Reading the interface between a minibinder and an Oleaceae MLP-like protein

A surface that mixes nonpolar, polar and charged groups poses an awkward chemical problem. Covering the nonpolar parts is generally favorable, but any polar group stripped of water along the way needs a new partner. The site considered here is such a mixture, formed by strands, a helix and loops of an MLP-like protein from Oleaceae (the sequence may be just one domain of it). Every structure and every verdict on binding below comes from computation, and none from experiment.

The target sequence is: MGLKGKLTAQIELRAGGDVFHDLFRYTPHQIPNISPTTIQGCELHEGEWGTVGSVYTWKYTHDGKPQVAKEVIESIDEEKRSVTFKLIEGDLLESLKAFKVGFHVETHGDIDLVTWTLEYEKLNDDVDDPITLLGFCIKLAKDIESHHLKAV

The starting binder, 79 residues long, is: MNFKIKLYKSKDGKEVFLMIKIDGDAYVFVFDEDEEEEDILERIESRSPISKEVWKKLKKNPKALKILKEMLKLKKFLQ

Predicted starting complex, target first:
């Protein structure tokens, strides 16, 4: 079965401390103010912010198209400052049978190394690897850096 | 071990994406468009467990490493 894949991107950010992780985990409703061209909304559908099993509803733009997703927090690792979201509903299921997006953060002095990981299974061989989704994640991370640097 | 290496620019042209595909897994590194080849290679080699893992695999394949270096020298000609 050649339909499963994994994409990883690493980005160095001058974000300081736990800015990236805290944002996605506890206050993702602020992301539309930070990166309005990528994410237009994030709402808590079920559970509580920052907890395993909670469900976030995302409204976002990918490849110029407005899309929606419901994702459950599948796992959290406090030491790695890691969160994994599992897709349960949304436009991505039109091409992907399964999808998870996660990150972890390593701090090296004044640089945070953010690692995005996409894990997926394509519906069929005609579906391309979702490189543009990884690009979306990279753009989002850079906007978070830019927002942080303006406030410092 | 099967290597595929691609370079492409972001939509706004300010960043270069380096994809290194090894067998079934892809690793994407992001660099500023004007970043020098030598700095890019240093970051791949030194900065993270994922980058170090990729670098170890590249070192075992001299043809792939040569292609990567040649592509990075030509990145300024990407569209």
């Amino acid at each position: 079965m050649g339909l499963k894949g994994k994409l990883t991107a690493q980005i160095e950010l001058r974000a300081g401390g736990d800015v990236f992780h805290d944002l996605f985990r506890y206050t993702p409703h602020q992301i539309p103010n930070i990166s309005p061209t990528t994410i237009q909304g994030c709402e808590l559908h079920e559970g509580e912010w920052g907890t395993v099993g909670s469900v976030y509803t995302w409204k976002y733009t990918h490849d110029g198209k407005p899309q929606v997703a419901k994702e459950v927090i599948e796992s959290i690792d406090e030491e790695k400052r890691s969160v994994t979201f599992k897709l349960i509903e949304g436009d991505l299921l039109e091409s992907l049978k399964a999808f998870k997006v996660g990150f972890h953060v390593e701090t090296h002095g004044d640089i945070d190394l953010v690692t995005w990981t996409l894990e997926y299974e394509k519906l069929n061989d005609d579906v391309d690897d979702p490189i543009t989704l990884l690009g979306f994640c990279i753009k989002l991370a850079k906007d978070i850096e830019s927002h942080h640097l303006k406030a410092v | 071990m099967n290597f595929k290496i691609k370079l492409y620019k972001s939509k706004d042209g300010k960043e270069v994406f380096l994809m290194i595909k090894i067998d079934g897994d892809a690793y994407v590194f992001v660099f500023d468009e004007d970043e020098e080849e030598e700095d890019i290679l240093e970051r791949i080699e030194s900065r993270s467990p994922i980058s170090k893992e990729v670098w170890k695999k590249l070192k075992k394949n001299p043809k792939a490493l040569k292609i990567l270096k040649e592509m990075l020298k030509l990145k300024k000609f990407l569209q």

A script chooses the edits. Each mutant is made from the current lead, the best design so far, and is compared with it. The starting binder is the first lead. The prediction cannot place it confidently on the target, so none of its residues has known contacts.

The first mutant, Ala26Gln/Ile50Thr, puts polar side chains at nonpolar positions in the binder's third strand and second helix. It is a poorer predicted binder than the start. It also lacks a reliable placement, so contacts cannot explain the loss.

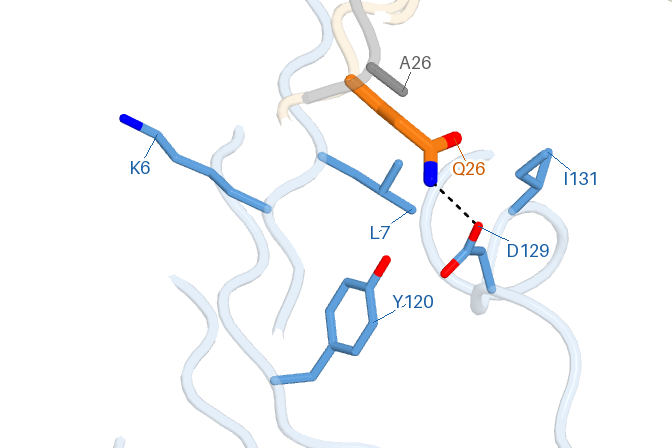
Ala26Gln near target Lys6, Leu7 and Ile131, with the old side chain gray, the new one orange and target residues blue, as in all the close-ups. Here and below, any dashes link polar atoms that lie close in one sampled model; only those that persist from model to model count as bonds in the text.

Val28Phe/Phe29Ile/Ser48Arg moves aromatic bulk along the third strand and adds a long, positive side chain to the loop between the first two helices. The mutant comes out behind in the prediction. Its position on the target stays uncertain, and no single edit can be blamed.

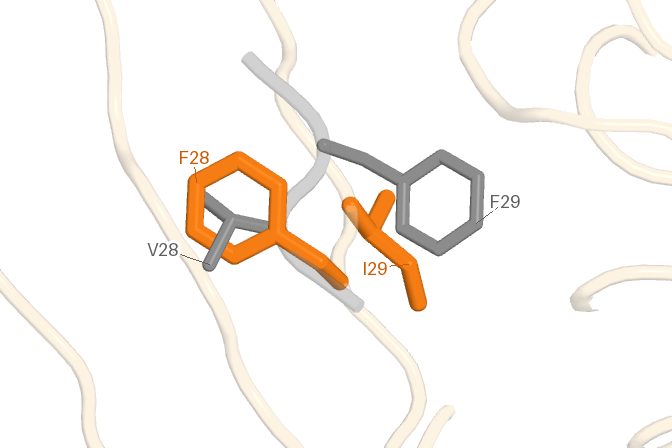
Val28Phe and Phe29Ile, with the old binder laid onto the new pose and no target residue close enough to draw.

Glu15Ala/Phe29Leu/Arg43Leu removes charges from the second strand and first helix and takes the ring from position 29. The combination is predicted to be damaging. The extra nonpolar surface brings no dependable docking arrangement.

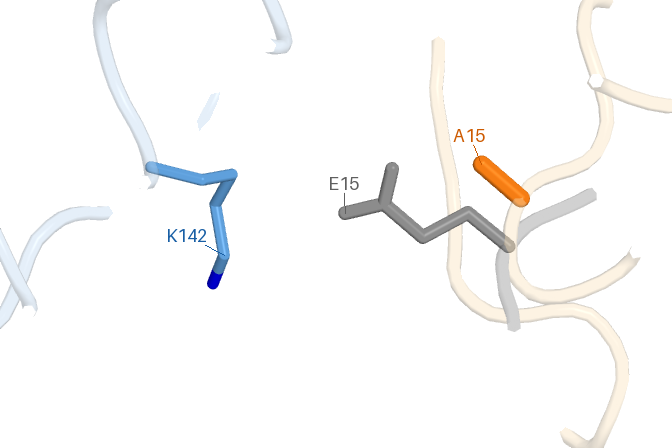
Glu15Ala, shown with target Lys142.

Ser48Leu/Ile50Asp makes the loop position greasy and the nearby helix position acidic. This mutant is predicted to bind worse, again with no trustworthy geometry to show why.

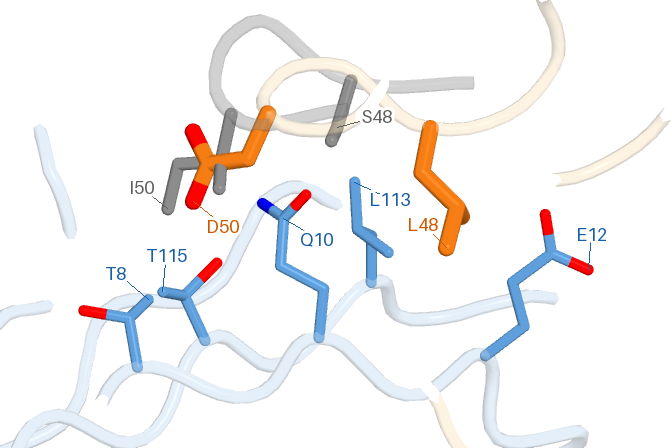
Ser48Leu and Ile50Asp with target Thr8, Gln10, Glu12, Leu113 and Thr115.

Ala26Ser/Arg47Phe adds a hydroxyl to the third strand and replaces a charge in the first helix with an aromatic ring. The pair is predicted to be tolerated, performing about as well as the current lead. The complex remains unresolved, and neither edit is kept.

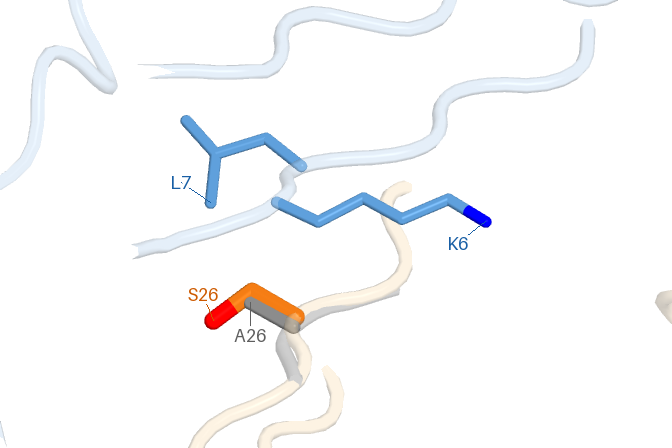
Ala26Ser beside target Lys6 and Leu7.

Phe29Met, on its own, exchanges a rigid ring in the third strand for a flexible chain. The modelled interface deteriorates, and its contacts remain unknown. Every mutant that has lost Phe29 has fallen behind, so the ring may help hold the binder's own fold together, though that is only an inference.

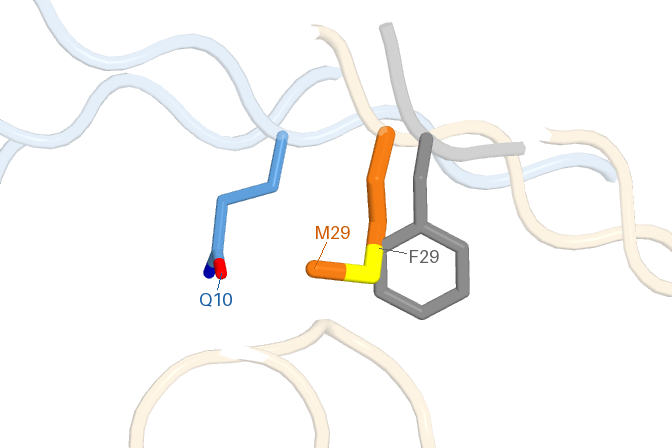
Phe29Met, shown with target Gln10.

Asp25Leu/Arg43Ser/Ile50Ala strips charges from the third strand and first helix and shortens a side chain in the second helix. The result is a poorer predicted binder, with no settled position from which to read a cause.

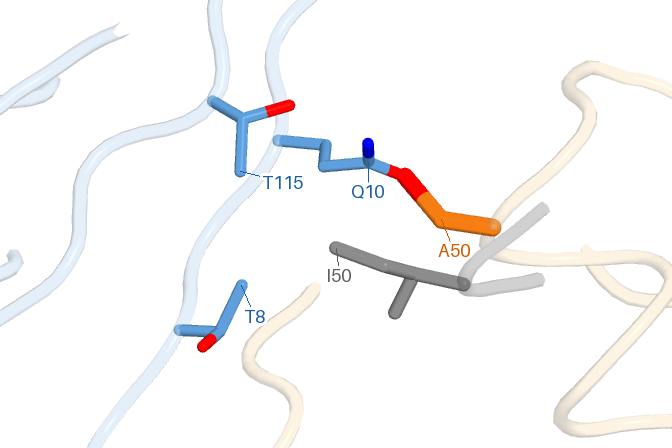
Ile50Ala near target Thr8, Gln10 and Thr115.

Asp25Glu lengthens an acidic side chain in the third strand by one carbon. The prediction is essentially unchanged. This conservative edit leaves the placement as doubtful as before and is not carried forward.

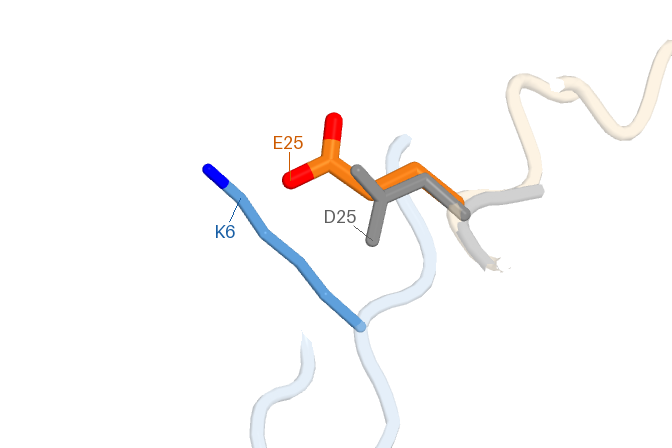
Asp25Glu, shown with target Lys6.

Ser51Ala removes a hydroxyl from the second helix. The mutant comes out about level in the prediction, still without a definite docking site, and the starting binder remains the current lead.

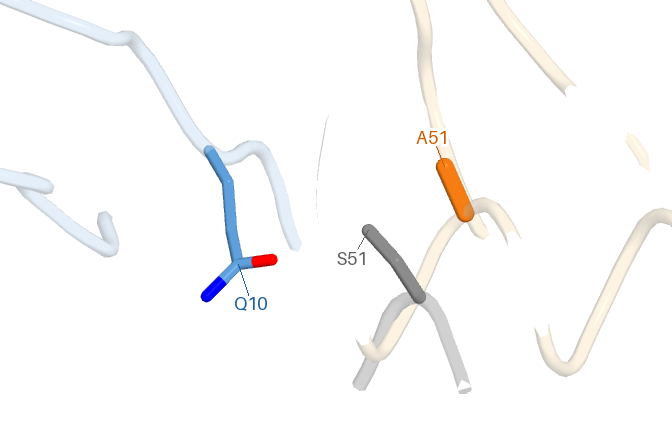
Ser51Ala, shown with target Gln10.

Arg47His/Ser48Thr puts a compact ring at the end of the first helix and adds a methyl group to the following loop residue. Neither old residue has an assignable contact. The modelled interface improves greatly, and this mutant becomes the current lead. The binder now sits confidently on the target, where its His47 rests against target Glu12 and its Thr48 hydrogen-bonds to target Gln10 while packing against Gln10 and Leu113. Threonine plausibly suits this spot because it offers a hydroxyl to an amide and a methyl to a leucine, although the two edits cannot be credited separately.

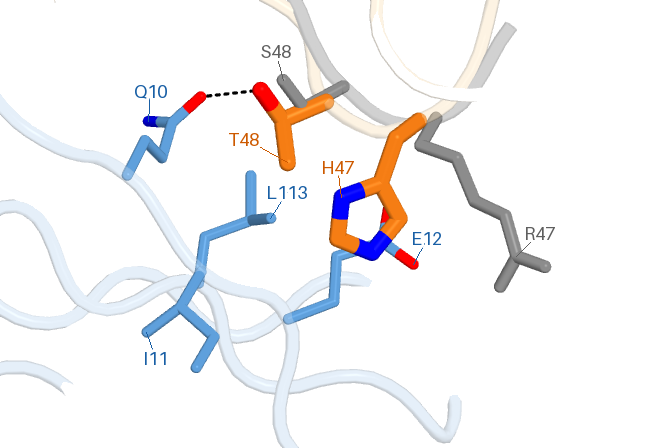
Arg47His and Ser48Thr with target Gln10, Ile11, Glu12 and Leu113, the old binder laid onto the new pose.

With a placed binder, the old contacts can be read. Tyr8Asp/Val28Met changes Tyr8 in the binder's first strand, which lies against target Ile131, and Val28 in its third, which touches target Leu7, Ile131 and Leu134 and forms a backbone hydrogen bond with Thr8. The mutant is predicted to bind far worse, and the defined complex is lost. Aspartate would put a charge against a nonpolar surface, while methionine may be too long for the space valine fills. Either could be responsible.

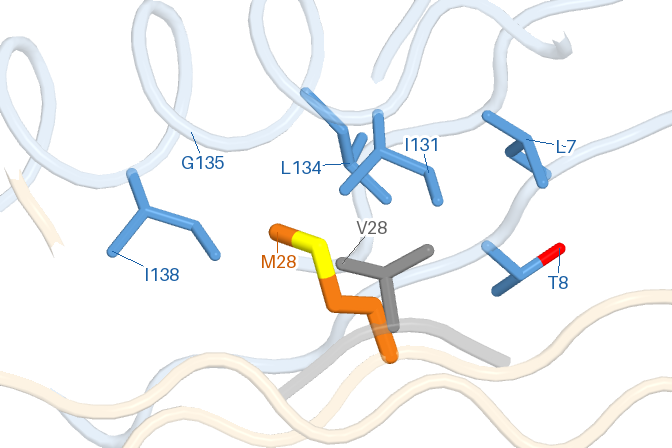
Val28Met among target Leu7, Thr8, Ile131, Leu134, Gly135 and Ile138.

Ile50Tyr enlarges a residue in the binder's second helix that packs against target Gln10 and hydrogen-bonds to it through its own backbone. The edit is predicted to be severely damaging. No reliable placement survives, perhaps because the large ring cannot fit while the backbone stays close to Gln10.

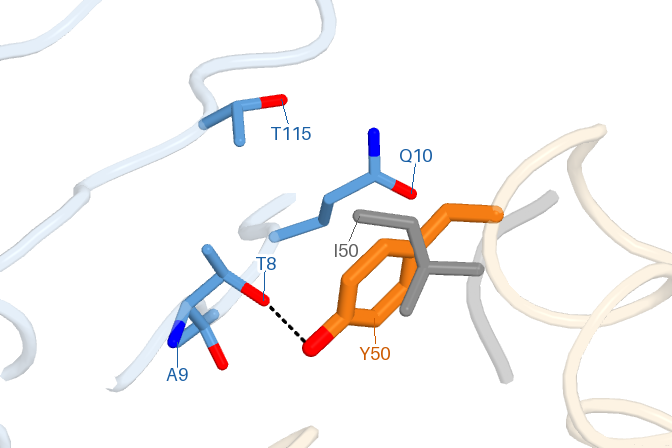
Ile50Tyr with target Thr8, Ala9, Gln10 and Thr115.

Lys11Glu/Thr48Ile alters two binder loops. Lys11 lies against target Asp63, and Thr48 has its hydrogen bond to Gln10 and its packing on Gln10 and Leu113. This mutant comes out far behind in the prediction and can no longer be docked with confidence. Glutamate could repel Asp63, and isoleucine keeps threonine's branching but lacks its hydroxyl. Both explanations are reasonable, and the pair does not distinguish them.

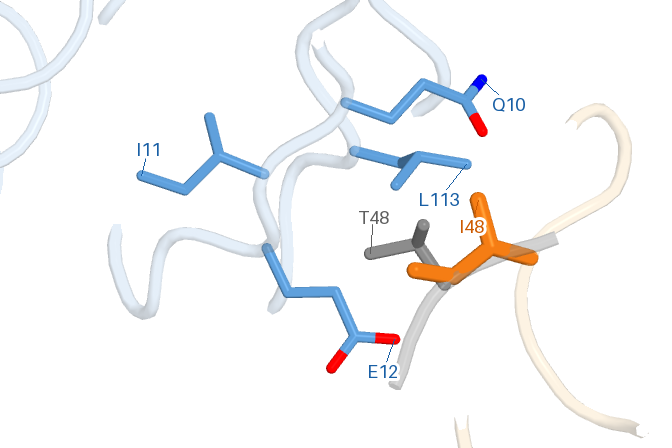
Thr48Ile with target Gln10, Ile11, Glu12 and Leu113.

Val28Ala trims the binder side chain that meets target Leu7, Ile131 and Leu134. It gives a poorer predicted binder. Ala28 keeps the backbone bond to Thr8 and still touches Ile131 and Leu134, but it no longer reaches Leu7. Binder Met19 picks up contacts with target Leu7 and Asp129, evidently without making up the difference. The likely lesson is that the backbone bond needs a well-filled nonpolar patch beside it.

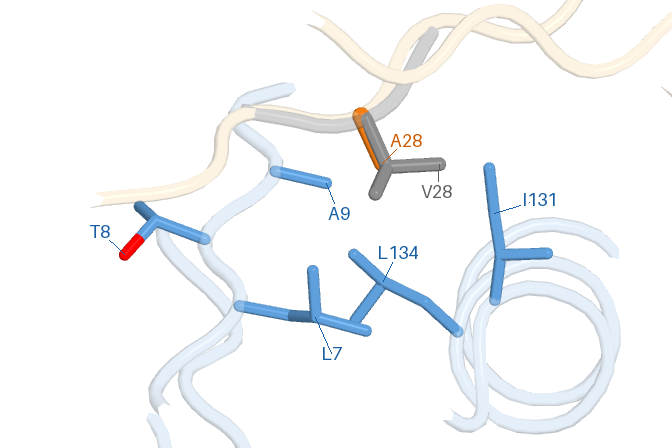
Val28Ala with target Leu7, Thr8, Ala9, Ile131 and Leu134.

Pro49Ile replaces the proline that opens the binder's second helix and leans on target Leu113. The modelled interface deteriorates sharply, leaving the binder's position uncertain. Isoleucine is also nonpolar, so greasiness alone seems insufficient. Proline's ring restricts the backbone and may hold its neighbors, Thr48 and Ile50, in place against target Gln10.

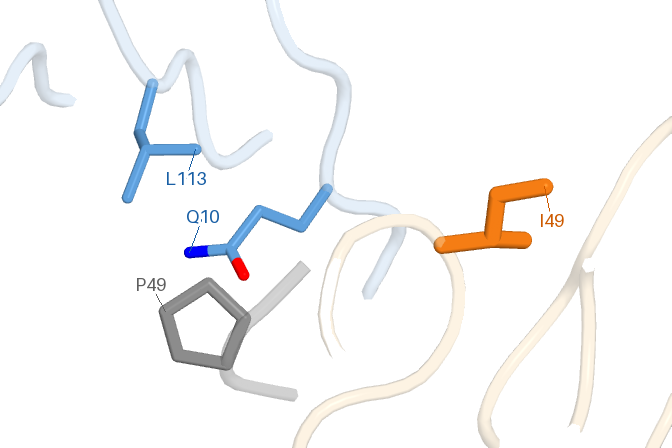
Pro49Ile with target Gln10 and Leu113, the mutant laid onto the earlier design's pose.

Phe17Gln/Val28Met changes Phe17 in the binder's second strand, which covers Ile131, Thr132 and Gly135 on the target helix, along with Val28 and its contacts to Leu7, Ile131 and Leu134. The mutant is a much poorer predicted binder, with no credible docked arrangement. Glutamine gives up a flat face that probably suits the helix where glycine leaves it open. Met28 has now appeared in two large losses, which makes it suspect, but it has not been tested alone.

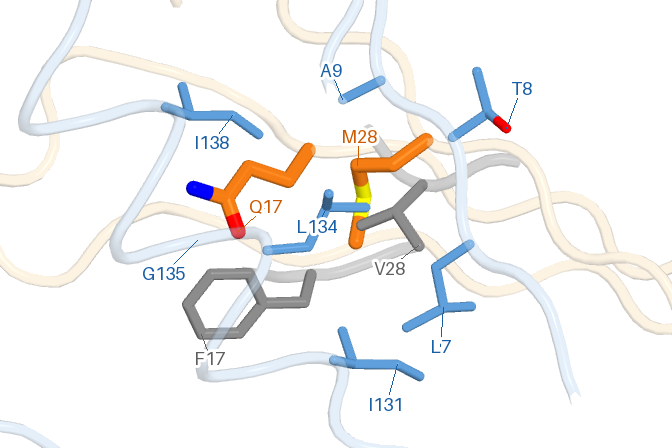
Phe17Gln and Val28Met with target Leu7, Thr8, Ile131, Leu134, Gly135 and Ile138.

Lys11Tyr puts an aromatic side chain at the binder loop position that touches target Asp63. The edit is predicted to be advantageous, and the mutant becomes the current lead. Tyr11 keeps the Asp63 contact and extends to Gly64. A positive charge is therefore not required here, and a broad ring may simply cover this target loop better than lysine does. The earlier glutamate would have offered neither that coverage nor a compatible charge.

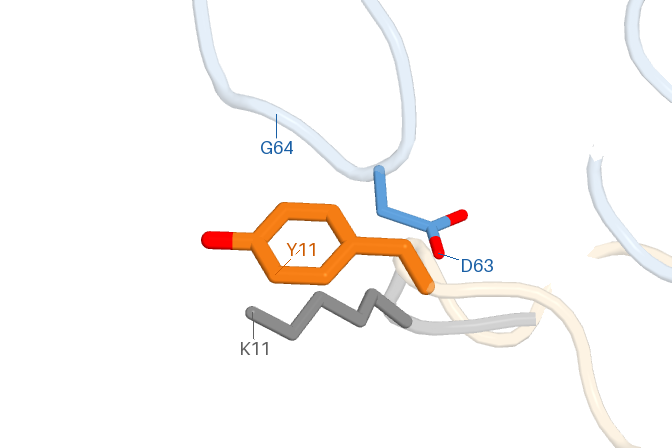
Lys11Tyr against target Asp63 and Gly64.

Ile50Asn/Leu74Asn/Phe77Leu changes the binder's Ile50, with its packing and backbone bond to target Gln10, plus two residues of the third helix that make no lasting contact with the target. The mutant is predicted to bind worse. Asn50 retains both interactions with Gln10, while binder Tyr27 loses its contact with target Thr8. The contacts explain little here. The third-helix edits might loosen the binder's own packing, so the loss cannot be pinned on position 50.

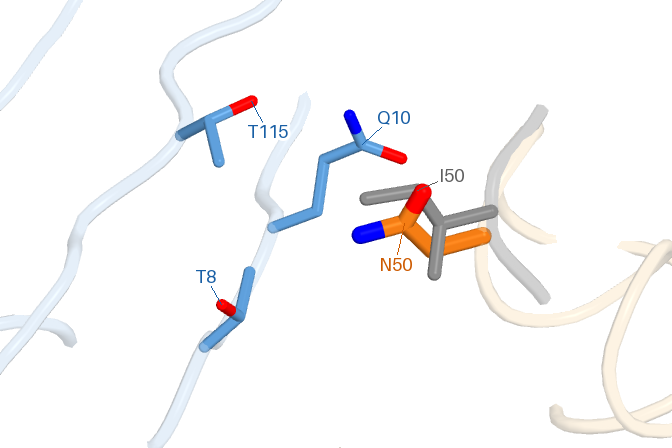
Ile50Asn with target Thr8, Gln10 and Thr115.

Phe17Tyr/Ala26Gly/Glu42Phe adds a hydroxyl to the binder ring over target Ile131, Thr132 and Gly135, removes the methyl from a strand residue whose backbone bonds to target Thr8, and changes a first-helix residue with no steady target contact. The mutant comes out ahead in the prediction and becomes the current lead. Tyr17 covers the same residues as before, and Phe42 likewise makes no steady contact. Gly26 now forms backbone hydrogen bonds with target Lys6 as well as Thr8. Elsewhere in the binder, Met19 gains packing on target Leu7, and Lys21 forms a salt bridge with target Asp129. Losing the methyl may let the two strands pair more closely, but no mutant isolates that edit.

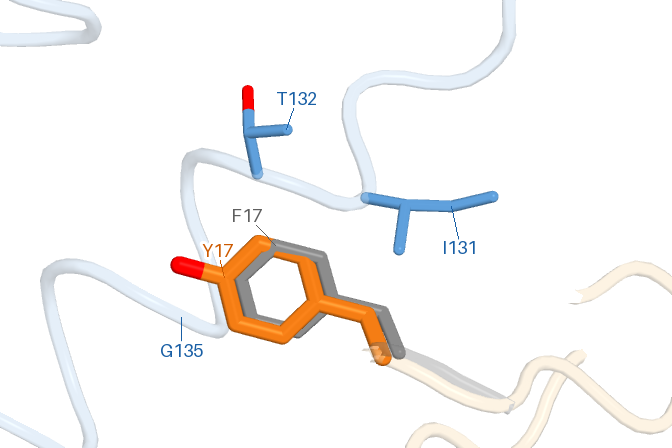
Phe17Tyr over target Ile131, Thr132 and Gly135.

This mutant is the best design overall. It carries Lys11Tyr/Phe17Tyr/Ala26Gly/Glu42Phe/Arg47His/Ser48Thr, has a confidently modelled interface and is predicted to bind far better than the start.

Its sequence is: MNFKIKLYKSYDGKEVYLMIKIDGDGYVFVFDEDEEEEDILFRIESHTPISKEVWKKLKKNPKALKILKEMLKLKKFLQ

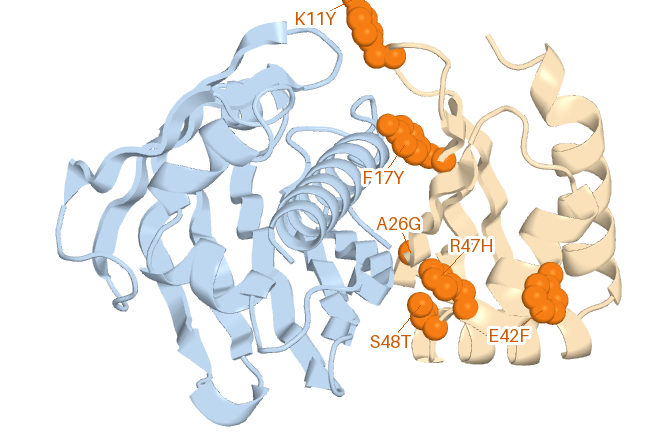
The whole final complex, with the target pale blue, the binder pale orange and the side chains that differ from the start as orange spheres.

The predictions favor a binder that pairs a strand with target Lys6 and Thr8 and covers the nonpolar patch next to them. Binder positions 26 and 28 supply the backbone bonds, with glycine at 26 in the best design and valine at 28 reaching target Leu7, Ile131 and Leu134. Around them, Tyr8 and Met19 also cover target Ile131, Val30 meets Ile138, and an aromatic ring at 17 lies over Ile131, Thr132 and Gly135. At the margins, tyrosine is preferred at 11 against target Asp63 and Gly64, and Lys21 offers a counter-charge to Asp129.

Target Gln10 and Leu113 form the other anchor, where the predictions favor binder Thr48, Pro49 and Ile50: a small side chain able to hydrogen-bond, a rigid turn into the helix, and a mid-sized residue whose backbone can reach Gln10. His47 arrives together with Thr48, but its contact with target Glu12 is not a feature of the final interface.

The single edits argue against shrinking Val28, replacing Pro49 with isoleucine or putting a bulky ring at 50. Less certainly, because the evidence comes from combined edits, the predictions disfavor acids at 8 and 11, glutamine at 17, longer side chains at 28 and purely nonpolar ones at 48.